# A nanobody against a DUF4258 protein

The target is a DUF4258 domain-containing protein from Gemmataceae, possibly one domain of a longer chain. The site considered here spans strands, loops and helices, mixing hydrophobic and polar side chains.

Target sequence: MAQFLWIDWNQAKLAMHHLSTDEVEFAWEHRRDVAEWDEPEPGVESYGRVPNGRWVKIIWRHNGLGDEDLVFVITAYHVPVPPGRINH

Starting nanobody: QVQLQESGGGLVQAGGSLRVSCAASGRTSNILLMAWFRQAPGKEREFLAAMTNRGRALYGDSVRGRFTISRDYAKNSVDLQLDGLRPEDTAVYYCAARVVDISAPWGGLFDYWGQGTQVTVSS

Computed backbone of the complex, before any changes:
Amino acid sequence: MAQFLWIDWNQAKLAMHHLSTDEVEFAWEHRRDVAEWDEPEPGVESYGRVPNGRWVKIIWRHNGLGDEDLVFVITAYHVPVPPGRINH
Amino acid sequence: QVQLQESGGGLVQAGGSLRVSCAASGRTSNILLMAWFRQAPGKEREFLAAMTNRGRALYGDSVRGRFTISRDYAKNSVDLQLDGLRPEDTAVYYCAARVVDISAPWGGLFDYWGQGTQVTVSS
């Protein structure tokens, strides 16, 4: 079960892109992961649909403590289409 | 620029209860979560519980049901209620805060730690 870490900093990034935390959480839960990297900081690039059907790109990382999957969203924004291949 | 101060440790008999508190000061607006860990002699530091900025509580498997994390809004502190204590709960209890470095474009993470408070559970 994922728990999202929201602070003013990342909420402000979403607001710049006209997204709410609820929309991004929904898109994240139905996401497909496209890329993952370790530097300069760990990150995952994912794509999902918000409830109104628009595609959103999500940049996030795991921020786990113990057994819980803690999700830190770095930024997210609308995109017209995801990349051609979205792997399982 | 975050400082953490623990309090509430001490000596208690097995089966007893104790409450430890962690007060945060400084630039607290960038704290993602505050957490409690413990470390017994010769053991690795163990995650106990965390409280997210939005008030969500998370627990480690070994302490689920016995320890309760909560926020005291009046004191701007995160407290851990320790119930049903056993001698094997004897450890130094550490408060930690995970903070975002907003000067980095990716929002780097930085951990601040308190000095720890000793909890000793007898017989």

All structures and binding effects described here are computed, and none is measured. Numbering is sequential along each chain, rather than by an antibody scheme. Each variant is built on the current lead, the best design so far, and compared with it.

## The CDR loops

What does I31K/R98K do to the starting design, where neither CDR1's Ile31 nor CDR3's Arg98 has reliable contacts because the docking is uncertain? Predicted affinity falls. The placement stays uncertain, so contacts offer no explanation.

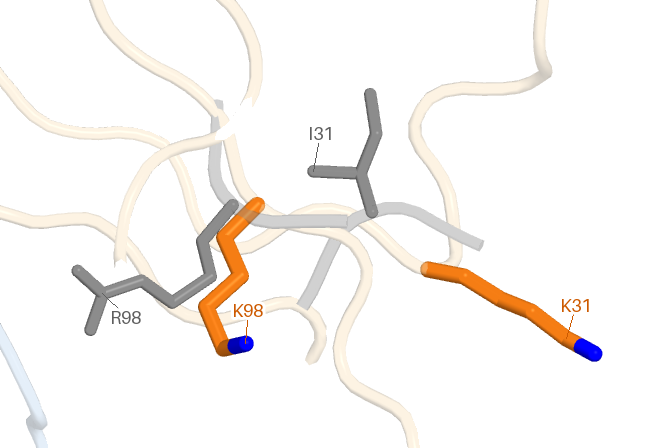
I31K/R98K, with the old binder overlaid on the new pose and no target residue near enough to draw; close-ups show old side chains gray, new ones orange and target residues blue. Each close-up shows one of several predicted models, with close polar atoms joined by dashes; the text follows the consensus of the predictions, so the two can differ.

How does L32I fare, replacing a CDR1 leucine with no known partners? Predicted affinity rises, making this the current lead. A credible complex appears, with Ile32 against target Leu5 and Phe72. Branching nearer the backbone probably suits this hydrophobic patch.

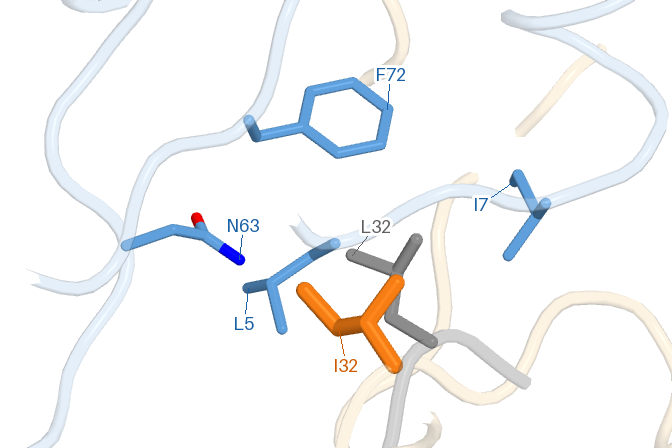
L32I with target Leu5, Ile7, Asn63 and Phe72.

What follows from R56I/L109F, when CDR2's Arg56 lies against target Gln3 and CDR3's Leu109 against target Arg61? The variant is predicted to bind far more weakly. It has no reliable placement, and the two edits cannot be judged separately.

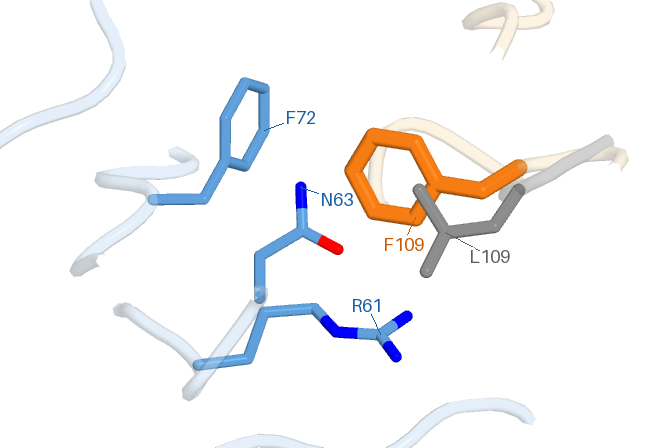
L109F with target Arg61, Asn63 and Phe72.

What about L33Y/R56W, replacing the leucine that touches target Leu65 and the arginine beside target Gln3? The pair scores above the current lead in the predictions and succeeds it. Tyr33 reaches target Leu5, Leu65 and Leu70, while Trp56 keeps the Gln3 contact. Wider hydrophobic coverage may help, though neither edit is isolated.

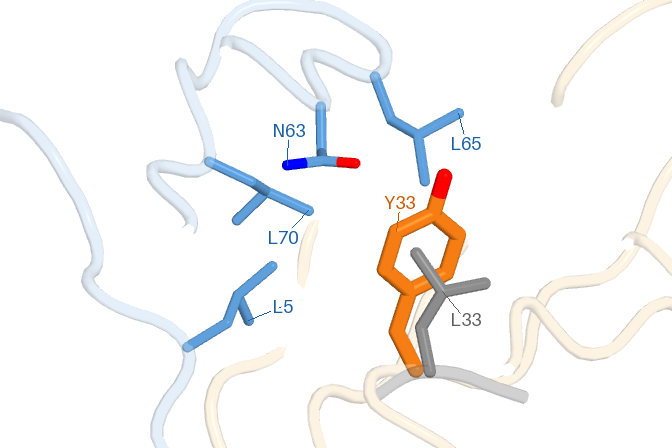
L33Y with target Leu5, Asn63, Leu65 and Leu70.

How does N53Q affect CDR2, where Asn53 hydrogen-bonds to the backbone of target Trp6? Predicted affinity falls. Gln53 rests on target Ile7 instead, as does binder Ile32, and binder Thr52 leaves target Leu70. The extra methylene probably carries the amide past its backbone partner.

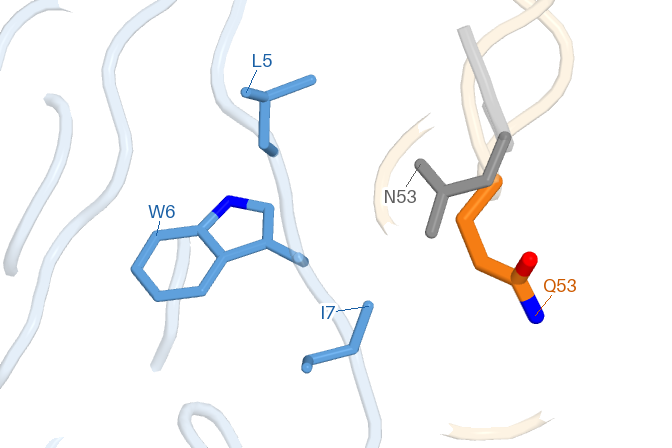
N53Q with target Leu5, Trp6 and Ile7.

What happens with I32F/G107R, given that Ile32 meets target Leu5 and Phe72, and Gly107's backbone bonds to target Arg61? Predicted affinity falls sharply, and the docking becomes unreliable. Either larger side chain could crowd the interface, and the new arginine might also repel Arg61.

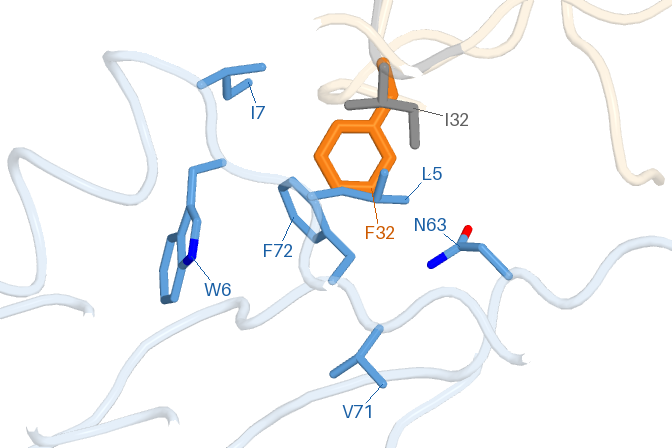
I32F overlaid on the earlier pose, near target Leu5, Ile7 and Phe72.

How does L58V/L109F compare, with CDR2's Leu58 touching target Glu68 and Leu70, and Leu109 touching target Arg61? It is predicted to bind more tightly and becomes the current lead. Val58 retains only Glu68, while Phe109 spans target Arg61, Asn63 and Phe72. The ring plausibly fills this surface better, which suggests that R56I was the trouble in the earlier pairing.

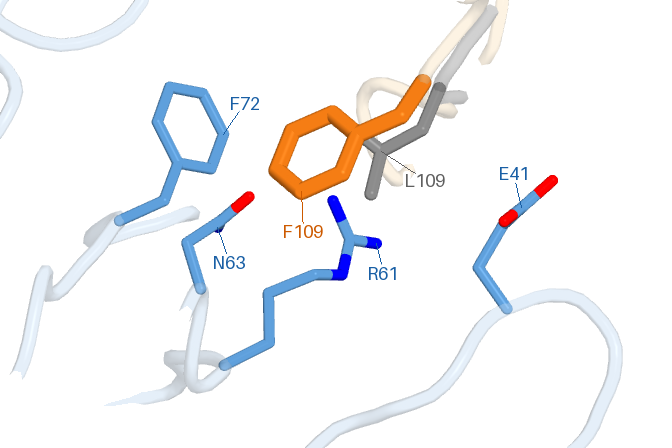
L109F with target Glu41, Arg61, Asn63 and Phe72.

## Around the target's Leu65 loop

Does A35T matter, when CDR1's Ala35 has no lasting contact with the target? Predicted affinity rises, and the edit is kept. Thr35 only grazes target Leu65, while binder Tyr33 regains contact with target Leu5. The benefit may be indirect, through the positioning of neighboring side chains.

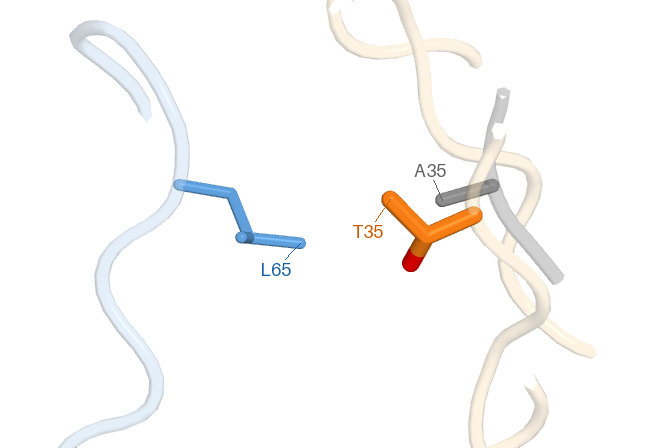
A35T with target Leu65.

What does Y33V/I102V/G108T bring? Tyr33 covers target Leu5, Leu65 and Leu70 and hydrogen-bonds to Asn63. In CDR3, Ile102 holds target Trp9 by packing and a backbone bond, and Gly108 brushes target Glu41 and Arg61. The variant is predicted to bind more tightly and takes over as the current lead.

Val33 only skims target Asn63 and Leu70, Val102 preserves both Trp9 interactions, and Thr108 hydrogen-bonds to target Glu41. Target Leu65 trades binder Phe47 and Val58 for framework Phe37, while Phe47 meets target Gly66 and Asp67. The new bond or the resettled loop could explain the gain.

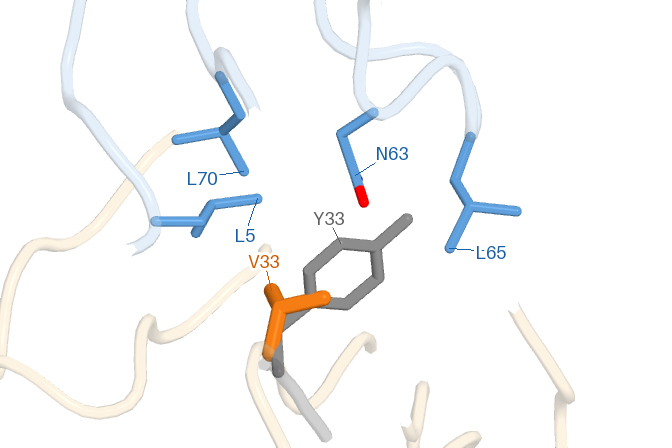
Y33V with target Leu5, Asn63, Leu65 and Leu70.

## CDR3 and its neighbors

What is the effect of W106L/F109L, where Trp106 lies against target Trp37, Glu41, Ile59 and Ile74, and Phe109 against target Arg61 and Phe72? Predicted affinity falls steeply. Leu106 keeps a backbone bond to Arg61 but packs only against target Pro40, and Leu109 loses Phe72. Small gains elsewhere apparently cannot replace two aromatic side chains.

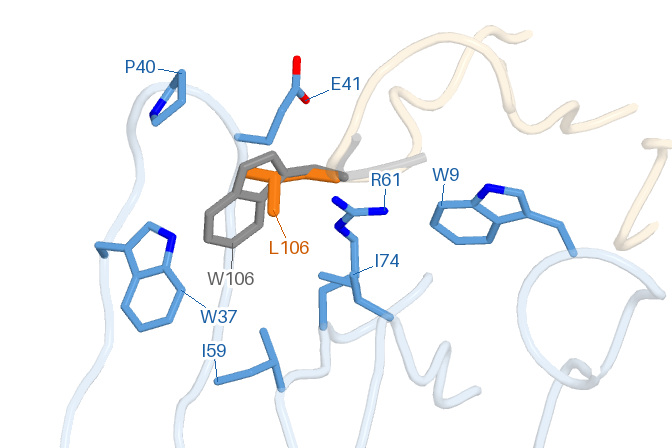
W106L with target Trp37, Pro40, Glu41, Ile59, Arg61 and Ile74.

And F109L alone, changing the residue that spans target Arg61 and Phe72? It scores far below the current lead in the predictions. Leu109 keeps Arg61 but misses Phe72, although binder Asp111 picks up target Leu65. This isolates position 109 and suggests that the ring's reach matters.

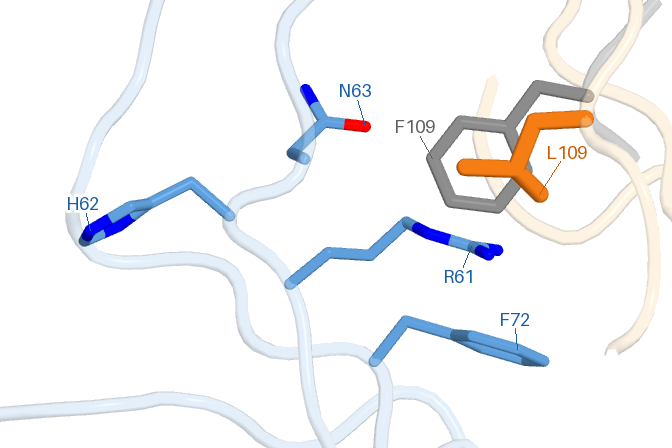
F109L with target Arg61, His62, Asn63 and Phe72.

What comes of P105N, at a proline whose backbone accepts a hydrogen bond from target Lys13? The variant is predicted to bind much more weakly. It docks differently, and Asn105 finds no stable partner. Proline's rigidity probably holds CDR3 in a shape that fits the site.

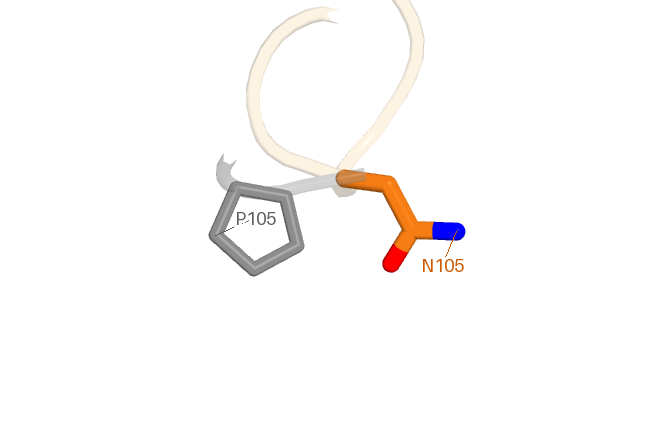
P105N, with the old binder overlaid on the new pose and no target residue near enough to draw.

How does N53Q/F109L fare, changing both the bond donor or acceptor at target Trp6 and the ring against target Arg61 and Phe72? Predicted affinity falls a long way. Gln53 again trades its bond for target Ile7, Leu109 touches Arg61 and Asn63 but misses Phe72, and binder Thr108 loses its bond to target Glu41. This agrees with each edit's separate result.

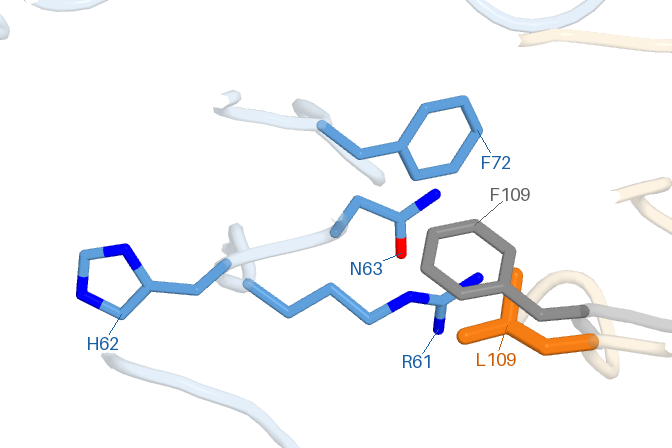
F109L beside target Arg61, His62, Asn63 and Phe72.

What does W56R/F110K do, when Trp56 touches target Gln3 and Phe110 has no persistent target contact? Predicted affinity rises, and both edits enter the current lead. Arg56 still meets Gln3, and Lys110 stays free of the target. Binder Arg54 gains hydrogen bonds to target Gln11 and Thr21, and Val33 reaches target Leu5, though Val102's backbone bond and two packing contacts disappear. A shift favoring CDR2 may be responsible, but neither edit can be singled out.

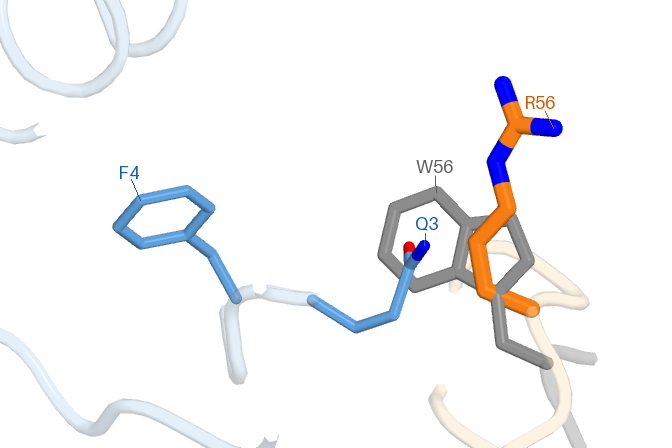
W56R with target Gln3 and Phe4.

What about R98T/G107F/T108R? Arg98 hydrogen-bonds to target Asn63, including its backbone, and lies against Leu65. Gly107's backbone bonds to target Arg61, and Thr108 touches target Glu41. Predicted affinity falls heavily.

Thr98 and Arg108 barely reach those partners. Phe107 meets target Trp9, Phe72 and Ile74 but loses the Arg61 bond, while binder Ile32 and Val33 shed hydrophobic contacts. The lost bonds and displacement of CDR1 probably outweigh the new packing.

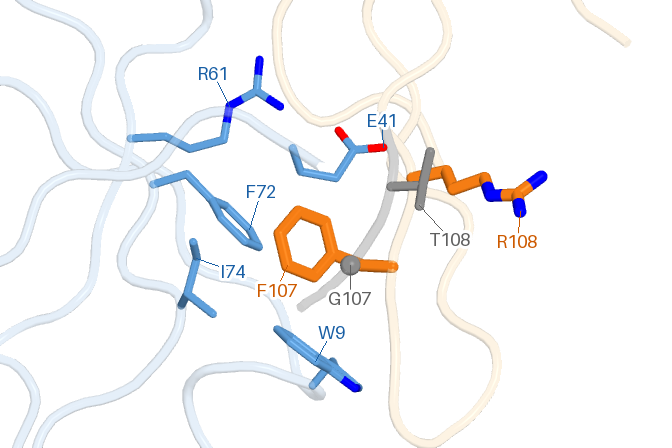
G107F/T108R with target Trp9, Glu41, Arg61, Phe72 and Ile74.

Does D111S make a difference, given that CDR3's Asp111 only brushes target Leu65? The variant is predicted to bind more weakly. Ser111 makes the same faint contact, but binder Arg54 loses target Thr21 and Val33 loses target Leu5. The local contacts do not explain this, so the aspartate may act by supporting the loop's shape.

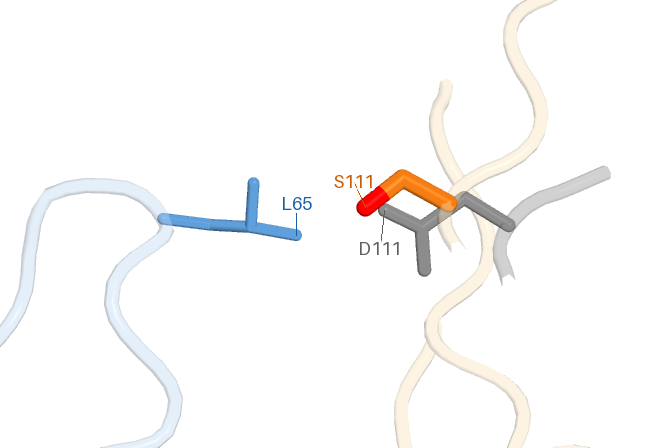
D111S with target Leu65.

What results from R56K/R98S/W106P? Arg56 touches target Gln3, Arg98 holds target Asn63 and Leu65, and Trp106 covers target Ile59 and Ile74 while its backbone bonds to Arg61. The prediction scores far below the current lead, with no dependable docking. Serine probably cannot match arginine's reach, and proline removes the indole while constraining the backbone, but their shares are unknown.

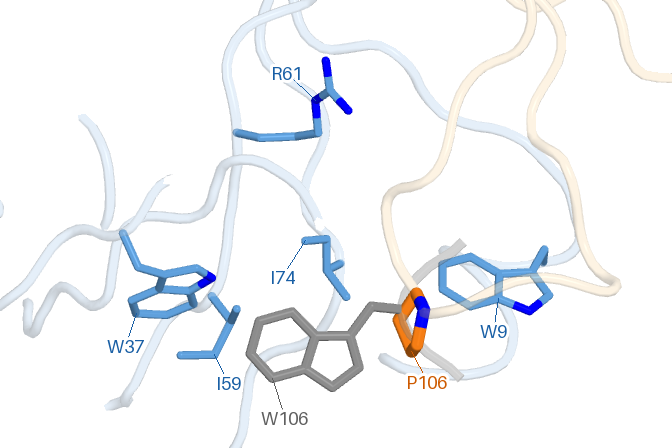
W106P with target Trp9, Trp37, Ile59, Arg61 and Ile74.

How does W106Y/F109R compare, with Trp106 on target Ile59 and Ile74, and Phe109 on target Arg61 and Phe72? Predicted affinity falls markedly. Tyr106 keeps Ile74 and adds target Pro40 and Glu41, but loses Ile59. Arg109 forms a salt bridge with Glu41, yet abandons Phe72 and sits near the like-charged Arg61. Repulsion and lost hydrophobic packing likely outweigh the bridge.

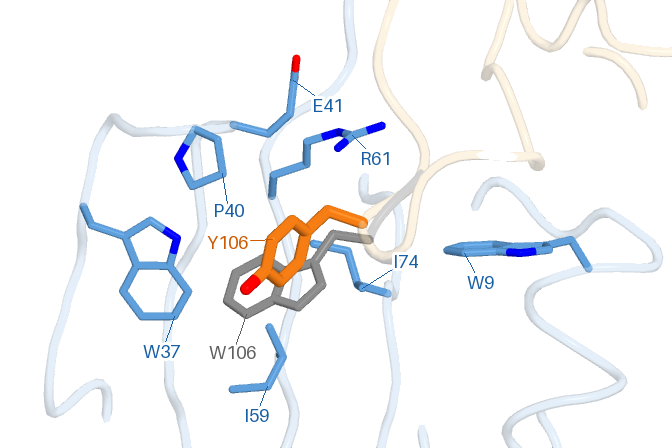
W106Y with target Trp37, Pro40, Glu41, Ile59, Arg61 and Ile74.

## What the target wants

The best design is the variant that introduces W56R/F110K. It differs from the start by L32I/L33V/A35T/L58V/I102V/G108T/L109F/F110K, with Arg56 restored. Its modelled interface is confident, and it is predicted to bind far more tightly than the start.

Final nanobody: QVQLQESGGGLVQAGGSLRVSCAASGRTSNIIVMTWFRQAPGKEREFLAAMTNRGRAVYGDSVRGRFTISRDYAKNSVDLQLDGLRPEDTAVYYCAARVVDVSAPWGTFKDYWGQGTQVTVSS

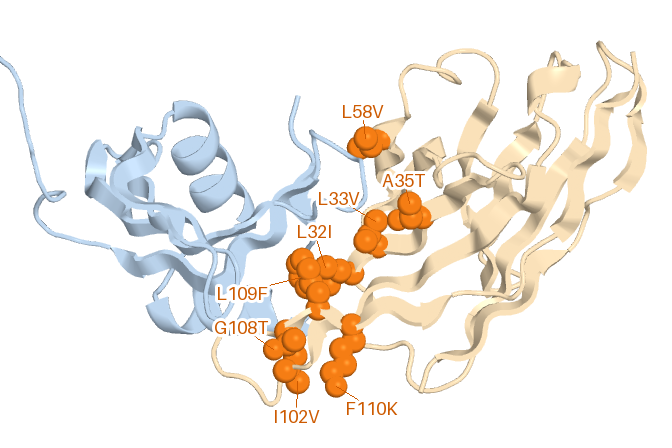
The final complex, with the target pale blue, the binder pale orange and side chains that differ from the start as orange spheres.

The predictions favor hydrophobic coverage of target Leu5, Ile7, Trp9 and Phe72, supplied by binder Ile32, Val33, Val100 and Val102. They favor phenylalanine at binder position 109 against target Arg61 and Phe72, and a rigid proline at 105. Binder Trp106, on target Ile59 and Ile74, also looks important, though it is only ever changed alongside other residues.

Polar contacts appear to need the appropriate reach. Binder Asn53 meets the backbone of target Trp6, Arg98 holds target Asn63, and Arg54 bonds to target Gln11 and Thr21 and forms a salt bridge with Glu25. Framework Phe37 and Phe47 support the target's Leu65 loop, and the predictions prefer aspartate to serine at binder position 111.

The predictions disfavor lengthening binder Asn53, shrinking Phe109 or replacing Pro105 with asparagine. With less certainty, since these edits come in combinations, they also disfavor bulk at binder Gly107, short side chains at 98 and positive charge beside target Arg61.